# Designing a nanobody against ArsD

The target is ArsD, the arsenical resistance operon trans-acting repressor from Exiguobacterium: MKLEVFEPAMCCPTGLCGPSIDPELTRIATVHYVLKQRGFDVARYNLASEPNRFVENAHVQAEIAKGLDTLPLTVIDGTIVKRGAYLTNDEIAELTGLPVTAFAKQDGEKPKVRITLKK

The starting binder is a nanobody: QVQLQESGGGLVQAGGSLRLSCAASGHTRLIATMGWFRQAPGKEREFVGAIRRLKGKTSYADSVKDRFTISRDNAKNTVYLEMNNLKPEDTAVYYCAAGPSFDDDIITLEDADYWGQGTQVTVSS

Co-folded model of the target and the binder:
């Protein structure tokens, strides 16, 4: 199972990049981190950074031709499964077979502070 | 691939009840929504009802919403259509349909990716 997320150009991948925190982006960053740790094939593509990825999938290209408000798009094995919003933790648990509690914030297993020094 | 197999069709008298089943097999984890459509002779296929896998949210056509109930057994990847107070106009081939979308949209004819072979329901007066 390959899970690919196609994100708008102004999307901050962690939700922590501006004066306000975007909890949805922070949630999805945690989800993708957990999925990668569990060996799932997951990727996030930003329209500004990886525009070629958006044209390689005919279904994705057709959706964004309708308007950029169809982003974010979630694709599983080439099939669009979510439009205009991210999958919820319950939906990801259903798709992956993991318990929804696997995506809860995990204190003590990771450093509490991960400072990105690039600004 | 996903395969859908309907069962439970048959002949029933008006006012009677019937329960249809649709079992899904294959890559069933991609099934976000399952539902039922029907086609009477000489008519276009019409939506009957659908159920979301997650949280069990349902939607029904107005013509059946007080008489039909859709339920799902996620462990068996099976959806059921309980039809009560059946009328002769409910006579049709009933098709199971499924799609991968987790959007809030109800399965439409254009959006359903997988279809069963159909099961005949005949309601006699």
């Amino acid at each position: 199972m390959k899970l690919e997320v196609f994100e708008p150009a102004m999307c901050c991948p962690t939700g922590l990049c501006g004066p306000s925190i975007d909890p949805e982006l922070t949630r999805i960053a945690t989800v993708h981190y957990v999925l990668k740790q569990r060996g799932f094939d997951v990727a996030r593509y930003n329209l500004a950074s990886e525009p070629n990825r958006f044209v390689e999938n005919a279904h994705v290209q057709a959706e964004i031709a309708k308007g950029l408000d169809t982003l974010p798009l979630t694709v599983i094995d080439g099939t669009i499964v979510k439009r205009g919003a991210y999958l919820t933790n319950d939906e990801i648990a259903e798709l992956t077979g993991l318990p929804v509690t696997a995506f809860a914030k995990q204190d003590g297993e990771k450093p509490k502070v991960r400072i990105t020094l690039k600004k | 691939q996903v395969q859908l197999q309907e069962s439970g069709g048959g002949l029933v008298q008006a006012g009677g009840s019937l329960r249809l089943s649709c079992a899904a097999s294959g890559h069933t984890r991609l099934i976000a929504t399952m539902g039922w459509f029907r086609q009477a002779p000489g008519k276009e296929r019409e939506f009957v009802g659908a159920i979301r896998r997650l949280k069990g949210k349902t939607s029904y056509a107005d013509s059946v919403k007080d008489r039909f109930t859709i339920s799902r057994d996620n462990a068996k990847n099976t959806v059921y259509l309980e039809m009560n107070n059946l009328k002769p106009e409910d006579t049709a081939v009933y098709y199971c349909a499924a799609g991968p979308s987790f959007d809030d949209d109800i399965i439409t004819l254009e959006d359903a990716d997988y279809w069963g072979q159909g099961t005949q329901v005949t309601v006699s007066s």

The site includes strands bearing Ile76, Thr79, Ile80, Val81, Lys82 and Arg83, loop residues Asp77 and Leu87, and a helical stretch with Asp90, Glu91, Glu94, Leu95 and Thr96. All other residues named below belong to the binder, which is numbered sequentially rather than by an antibody scheme.

All structures and outcomes here are computed predictions, unverified by experiment. Each variant is built from, and compared with, the parent sequence, meaning the best design so far.

## The nonpolar patch and its borders

The binder's Arg29, in CDR1, rests on the target's Leu95. Phe102, in CDR3, lies against Val81, Leu87, Glu91 and Leu95 and makes a backbone hydrogen bond with Val81. Should Arg29→Thr with Phe102→Val be considered a gain-of-binding variant? No, it is predicted to lose a great deal of binding, and no reliable pose emerges. Both side chains shrink, which may leave Leu95 and its neighbors poorly covered.

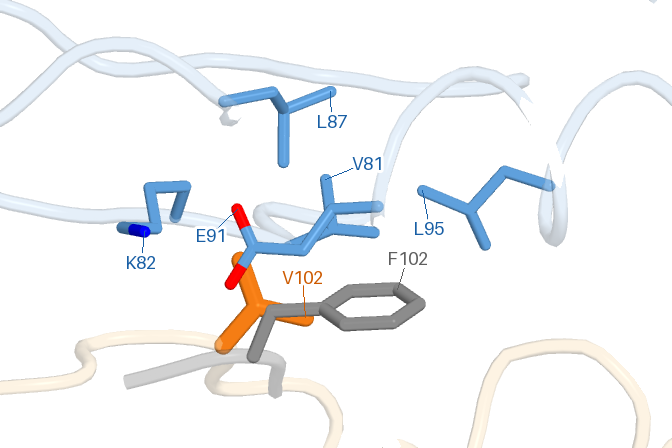
Phe102→Val near Val81, Leu87 and Leu95, with the old side chain gray, the new one orange and the target's residues blue. Here and below, any dashes link polar atoms that lie close in one sampled model; the text goes by what most predictions agree on, which may be fewer bonds.

The binder's Leu54, in CDR2, leans on the target's Asp90 and Glu91, and Phe102 covers the adjoining patch. Would Leu54→Ala with Phe102→Trp strengthen how the binder grips the target? No, the modelled grip is far weaker, and the binder's placement is uncertain. Alanine offers less surface and tryptophan needs more room, but either swap, or their combination, could be responsible.

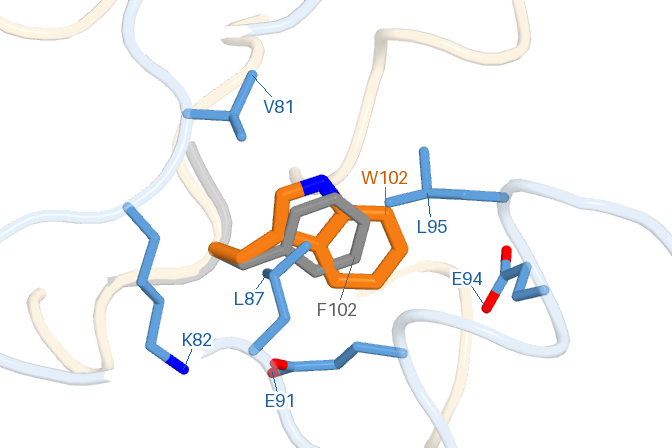
Phe102→Trp with the target's Val81, Leu87, Glu91 and Leu95.

The binder's Leu30, in CDR1, touches the target's Ile76, while Arg53, in CDR2, lies along Glu94 and forms a salt bridge with it. What would you expect Leu30→Arg with Arg53→Gln to do to the strength of binding, if anything? Probably weaken it, according to the model, which finds no dependable pose. Placing a charge beside nonpolar Ile76 and removing one beside acidic Glu94 could both be costly.

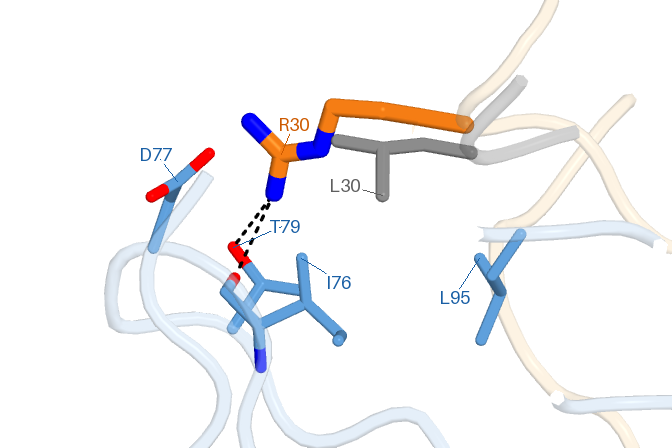
Leu30→Arg beside the target's Ile76, Asp77, Thr79 and Leu95.

Does Leu30→His with Phe102→Leu, changing the residues that meet the target's Ile76 and the patch around Val81, strengthen the binder's hold? No, predicted binding gets much weaker, with no settled position on the target. Histidine is more polar than leucine, and leucine lacks the broad face of an aromatic ring, so nonpolar packing may suffer in both places.

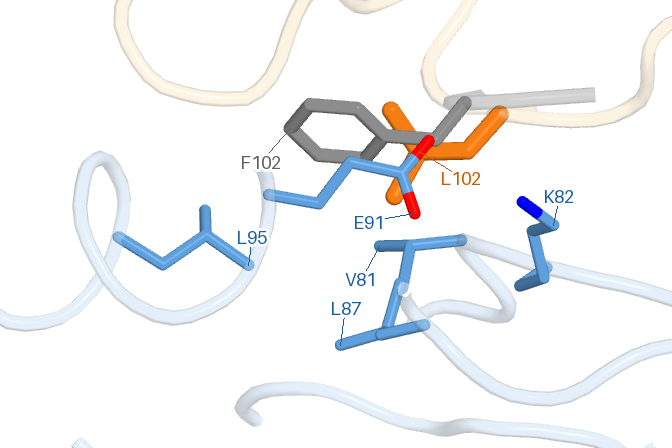
Phe102→Leu among the target's Val81, Leu87, Glu91 and Leu95.

Arg53→Tyr replaces the salt-bridge partner of the target's Glu94, and Phe102→Asp replaces the ring on Leu87 and Leu95. Does this pair strengthen binding? No, computed binding falls sharply, and the model cannot place the binder with confidence. Besides the missing charge pair, a plausible cause is that aspartate would sit among nonpolar groups and near the like-charged Glu91.

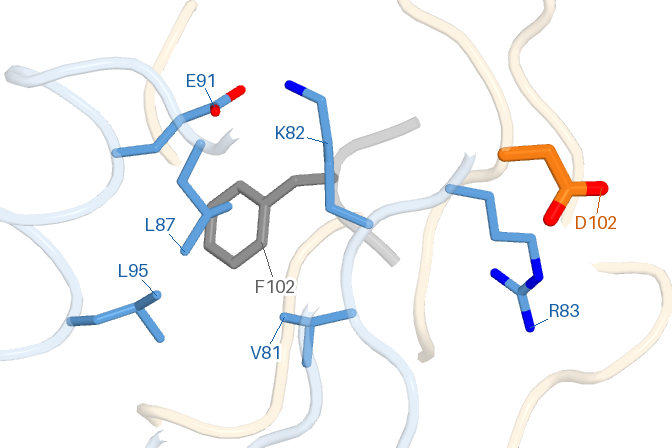
Phe102→Asp near Val81, Leu87, Glu91 and Leu95, with the variant laid onto the parent's pose.

## CDR3 along the strands

The binder's Pro100 sits against the target's Thr79. Asp103 packs against Arg83, forms a salt bridge with it and hydrogen-bonds to its backbone. Should Pro100→Val with Asp103→Asn be considered a gain-of-binding variant? Yes, it is predicted to gain binding, and it becomes the parent sequence.

Val100 still meets Thr79. Asn103 gives up the salt bridge but keeps the hydrogen bond and now lies against Lys82 as well as Arg83. A neutral amide may fit here more easily, or valine may suit the loop's backbone better than proline; the pair leaves the credit unassigned.

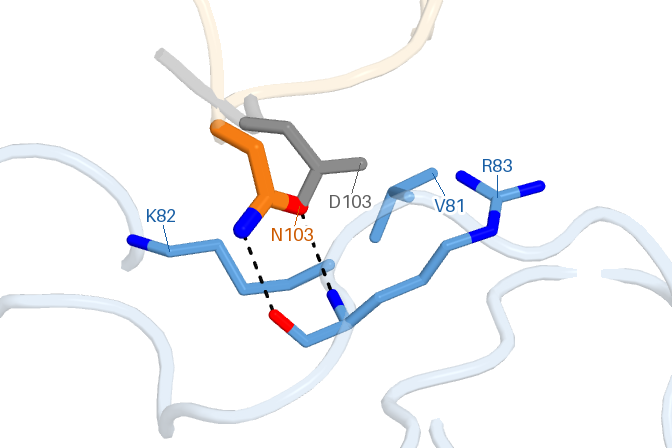
Asp103→Asn beside the target's Val81, Lys82 and Arg83.

The binder's Ser101 only grazes the target's Val81 and Arg83, while Asn103 nestles against Lys82 and Arg83. Would Ser101→Thr with Asn103→Glu strengthen the grip? No, the predicted grip weakens greatly, and no trustworthy pose remains. Glutamate's charge looks suitable for these basic neighbors, but its extra length may spoil the hydrogen bond to Arg83. Threonine's branch could also crowd the loop.

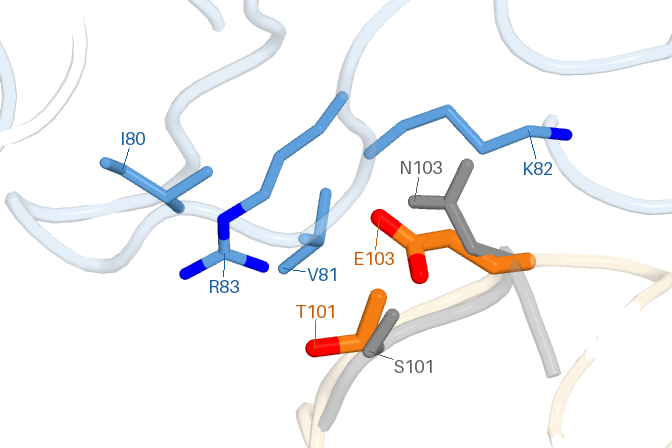
Ser101→Thr and Asn103→Glu near Ile80, Val81, Lys82 and Arg83, with the variant laid onto the parent's pose.

The binder's Arg52, in CDR2, forms a salt bridge with the target's Glu91, and Asn103 bonds to the backbone of Arg83. What would you expect from Arg52→Glu with Asn103→Glu? Probably much weaker binding: the prediction drops steeply and the pose is unresolved. Glu52 would turn attraction to Glu91 into repulsion, although Glu103, shared with the previous variant, is also a suspect.

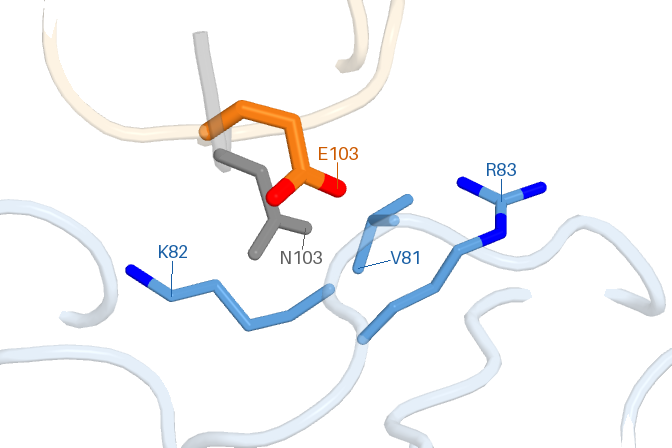
Asn103→Glu with the target's Val81, Lys82 and Arg83.

## The acidic helix and its neighbors

In the current parent, the binder's Leu54 touches the target's Asp90. Phe102 packs against Leu87, Glu91 and Leu95 and keeps its backbone bond with Val81. Does Leu54→Pro with Phe102→Trp strengthen how the binder holds on? Yes, predicted binding is far stronger, and this variant becomes the parent sequence.

Pro54 spans Asp90, Glu91 and Glu94. Trp102 retains the old contacts, adds packing on Val81 and Glu94, and hydrogen-bonds through its backbone to Lys82. Elsewhere, the binder's Leu30 reaches Thr79 and Arg53 bonds to the backbone of Glu94. The larger ring probably fills the space between strand and helix, while proline may steady CDR2. Tryptophan fared badly with Ala54 in the earlier parent, so its value appears to depend on the surrounding residues.

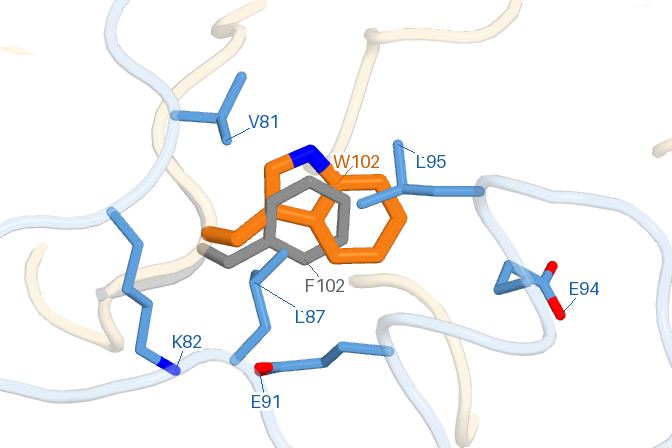
Phe102→Trp amid the target's Val81, Lys82, Leu87, Glu91, Glu94 and Leu95.

The binder's Arg52 now has no lasting contact with the target, while Asn103 still engages Lys82 and Arg83. Does Arg52→Tyr with Asn103→Asp strengthen binding? No, modelled binding gets much weaker. Tyr52 hydrogen-bonds to Glu91, but Asp103 lets go of Arg83 and merely brushes Lys82. The binder also loses the packing of Arg53 on Glu94 and of Pro54 on Asp90, suggesting that it sits less well on both strand and helix.

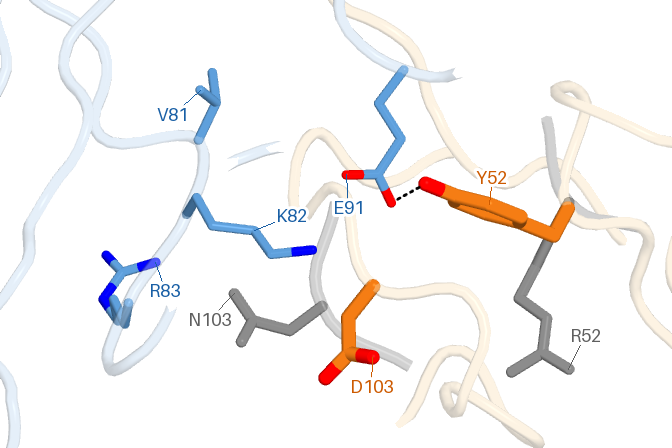
Arg52→Tyr and Asn103→Asp with the target's Lys82, Arg83 and Glu91.

Next to Asn103 and its contacts with the target's Lys82 and Arg83, the binder's Asp104 has no steady partner. Should Asn103→Asp with Asp104→Thr be considered a gain-of-binding variant? No, it is predicted to lose binding. Asp103 keeps the hydrogen bond and restores the salt bridge to Arg83, but no longer packs against Lys82. Thr104 finds no partner, and Pro54 slips off Glu91. The salt bridge seems not to repay these losses.

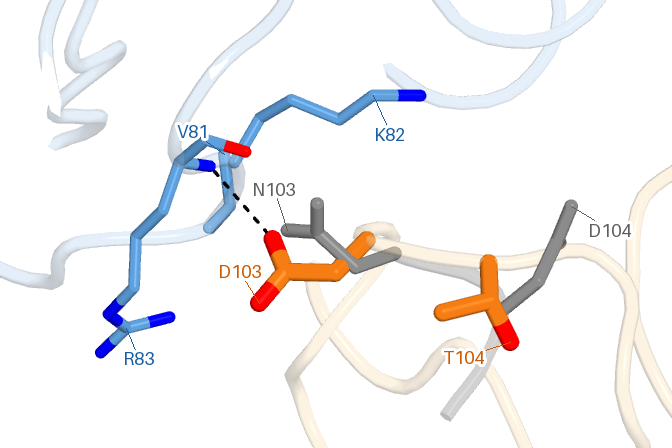
Asn103→Asp and Asp104→Thr near the target's Val81, Lys82 and Arg83.

Would Arg52→Tyr with Asp104→Thr, at binder positions that lack steady target contacts, strengthen the grip? No, the computed grip weakens. Thr104 stays unengaged, and Tyr52 again bonds to the target's Glu91 while Pro54 leaves Asp90. That trade appears in both Tyr52 variants, so tyrosine may nudge CDR2 out of place. Asp104 could also matter indirectly, in a way the contacts do not reveal.

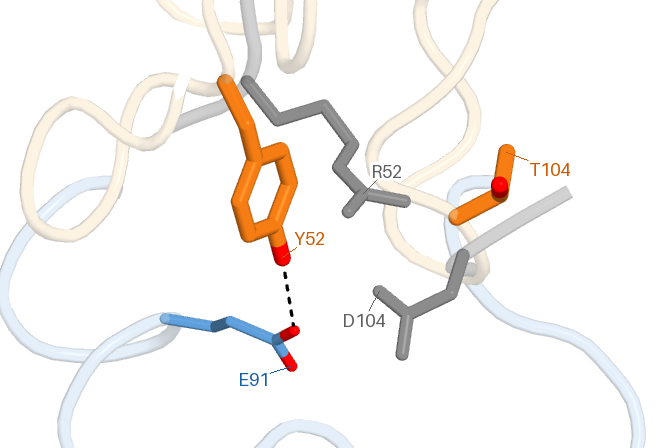
Arg52→Tyr and Asp104→Thr, shown with the target's Glu91.

## Around the central ring

The binder's Leu30 rests on the target's Ile76 and Thr79, and Ser101 lightly touches Val81 and Arg83. What would you expect Leu30→Arg with Ser101→Val to do to binding? Probably weaken it, the model says. Arg30 only skims Ile76, Asp77, Thr79 and Leu95, and Val101 only skims Ile80, Val81 and Arg83. Arg29 gains packing on Thr96, but Val100 loses Thr79. Close packing seems to have given way to scattered, glancing contacts.

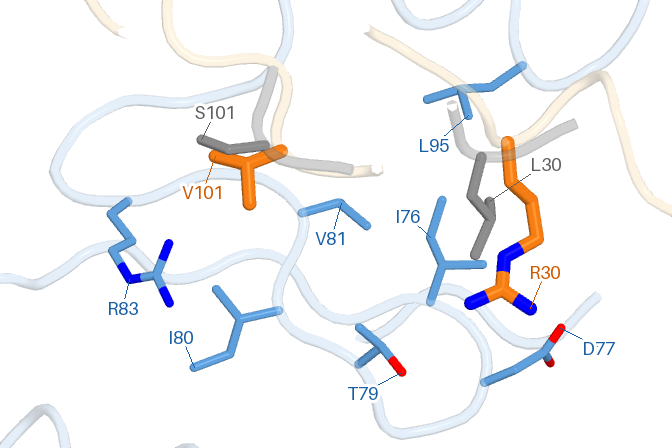
Leu30→Arg and Ser101→Val near the target's Ile76, Thr79, Val81 and Arg83.

The binder's Arg53 holds the target's Glu94 through packing, a salt bridge and a bond to its backbone, while Val100 sits on Thr79. Does Arg53→Leu with Val100→Ile strengthen the hold? No, predicted binding gets weaker. Leu53 keeps only the packing, and Ile100 just grazes Thr79 and Val81.

The binder's Lys55 now meets Asp90 as Pro54 leaves it, Arg72 pairs with Glu94, and Trp102 trades its hydrogen bond to Lys82 for packing. This rearrangement apparently cannot make up for the lost bonds and looser fit.

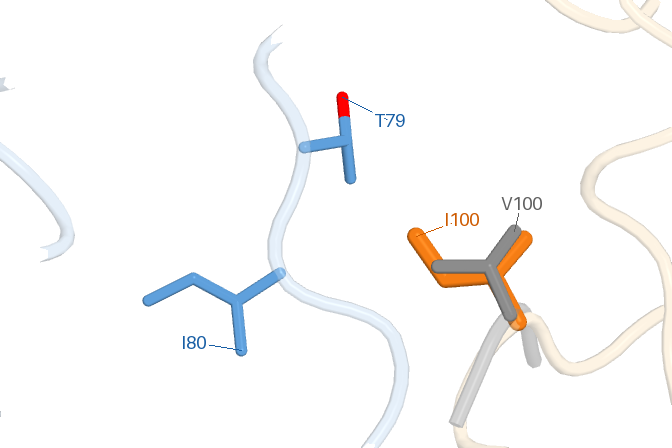
Val100→Ile beside the target's Thr79 and Ile80.

Arg53→Asn changes the binder's salt-bridge partner for the target's Glu94, and Asn103→Thr changes the residue against Lys82 and Arg83. Does the pair strengthen binding? No, binding is expected to be much weaker. Asn53 still touches Glu94 but loses the salt bridge and hydrogen bond. Thr103 keeps its bond and packing with Arg83 but leaves Lys82. Loosening both flanks of Trp102 together may explain the large drop.

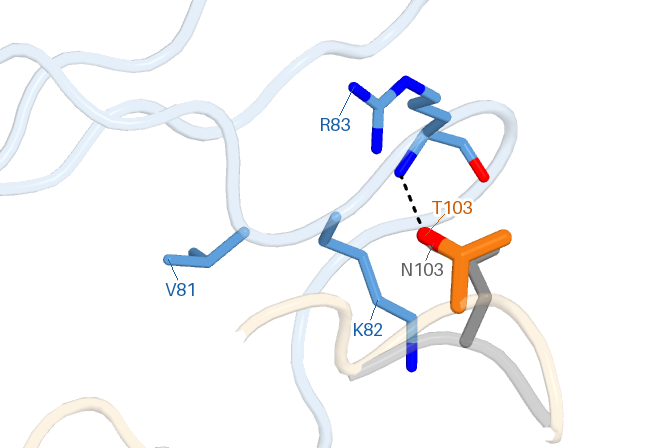
Asn103→Thr with the target's Val81, Lys82 and Arg83.

The binder's Ser101 has only slight contact with the target's Val81 and Arg83, whereas Asn103 fits closely against Lys82 and Arg83. Should Ser101→Tyr with Asn103→Gln be considered a gain-of-binding variant? No, the predicted loss is large. Tyr101 does pack against Val81 and Arg83, but Gln103 loses the hydrogen bond and only brushes Lys82, Arg83 and Glu91. Arg53 also loses its bond to the Glu94 backbone. The bulky ring, the longer amide or both may push the loop out of position.

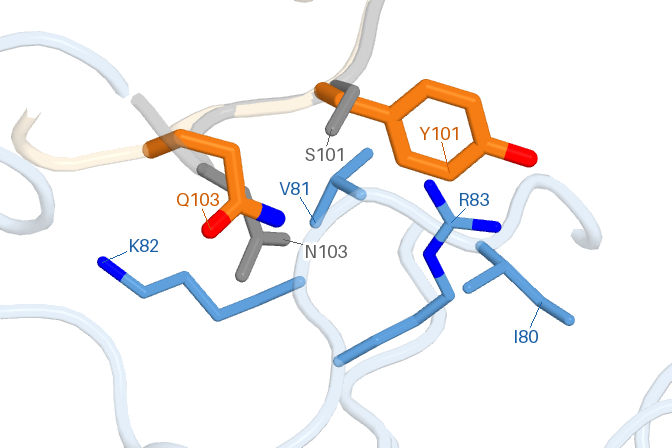
Ser101→Tyr and Asn103→Gln beside the target's Ile80, Val81, Lys82 and Arg83.

## What the target wants from a binder

The best design carries Leu54→Pro, Pro100→Val, Phe102→Trp and Asp103→Asn. It has a confidently modelled interface and is predicted to bind far better than the start.

Its sequence is: QVQLQESGGGLVQAGGSLRLSCAASGHTRLIATMGWFRQAPGKEREFVGAIRRPKGKTSYADSVKDRFTISRDNAKNTVYLEMNNLKPEDTAVYYCAAGVSWNDDIITLEDADYWGQGTQVTVSS

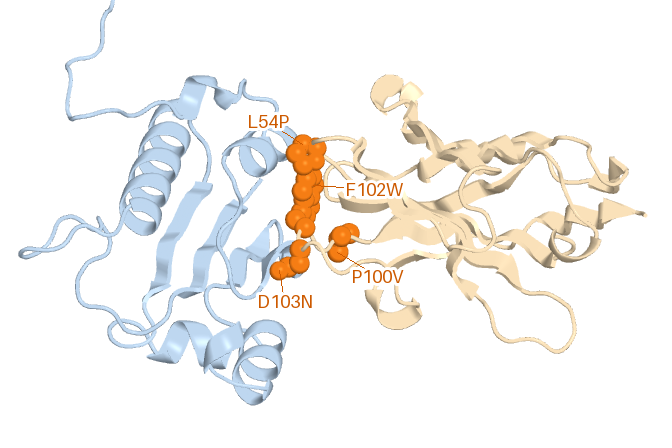
The whole final complex, with the target pale blue, the binder pale orange and the side chains that differ from the start as orange spheres.

The predictions favor a large aromatic at binder position 102, covering the target's Val81, Leu87 and Leu95 while its backbone bonds to the strand. Tryptophan does best in the company of Pro54, Val100 and Asn103. At 103, they favor a short, neutral amide that touches Lys82 and bonds to the backbone of Arg83.

Against the acidic helix, they favor Arg53 for its charge and hydrogen bond at Glu94, with compact Pro54 alongside. Nonpolar Leu30 and Val100 suit Ile76 and Thr79, and Arg29 bonds to the backbone of Leu95.

Because every swap is tested in a pair, the cautions are tentative. The predictions argue against small or acidic residues at 102, longer or acidic ones at 103, polar ones at 30, added bulk at 101, and removing the charge at 53. They also favor keeping Arg52 and Asp104, and discourage adding a hydrogen bond or salt bridge at the expense of nearby packing.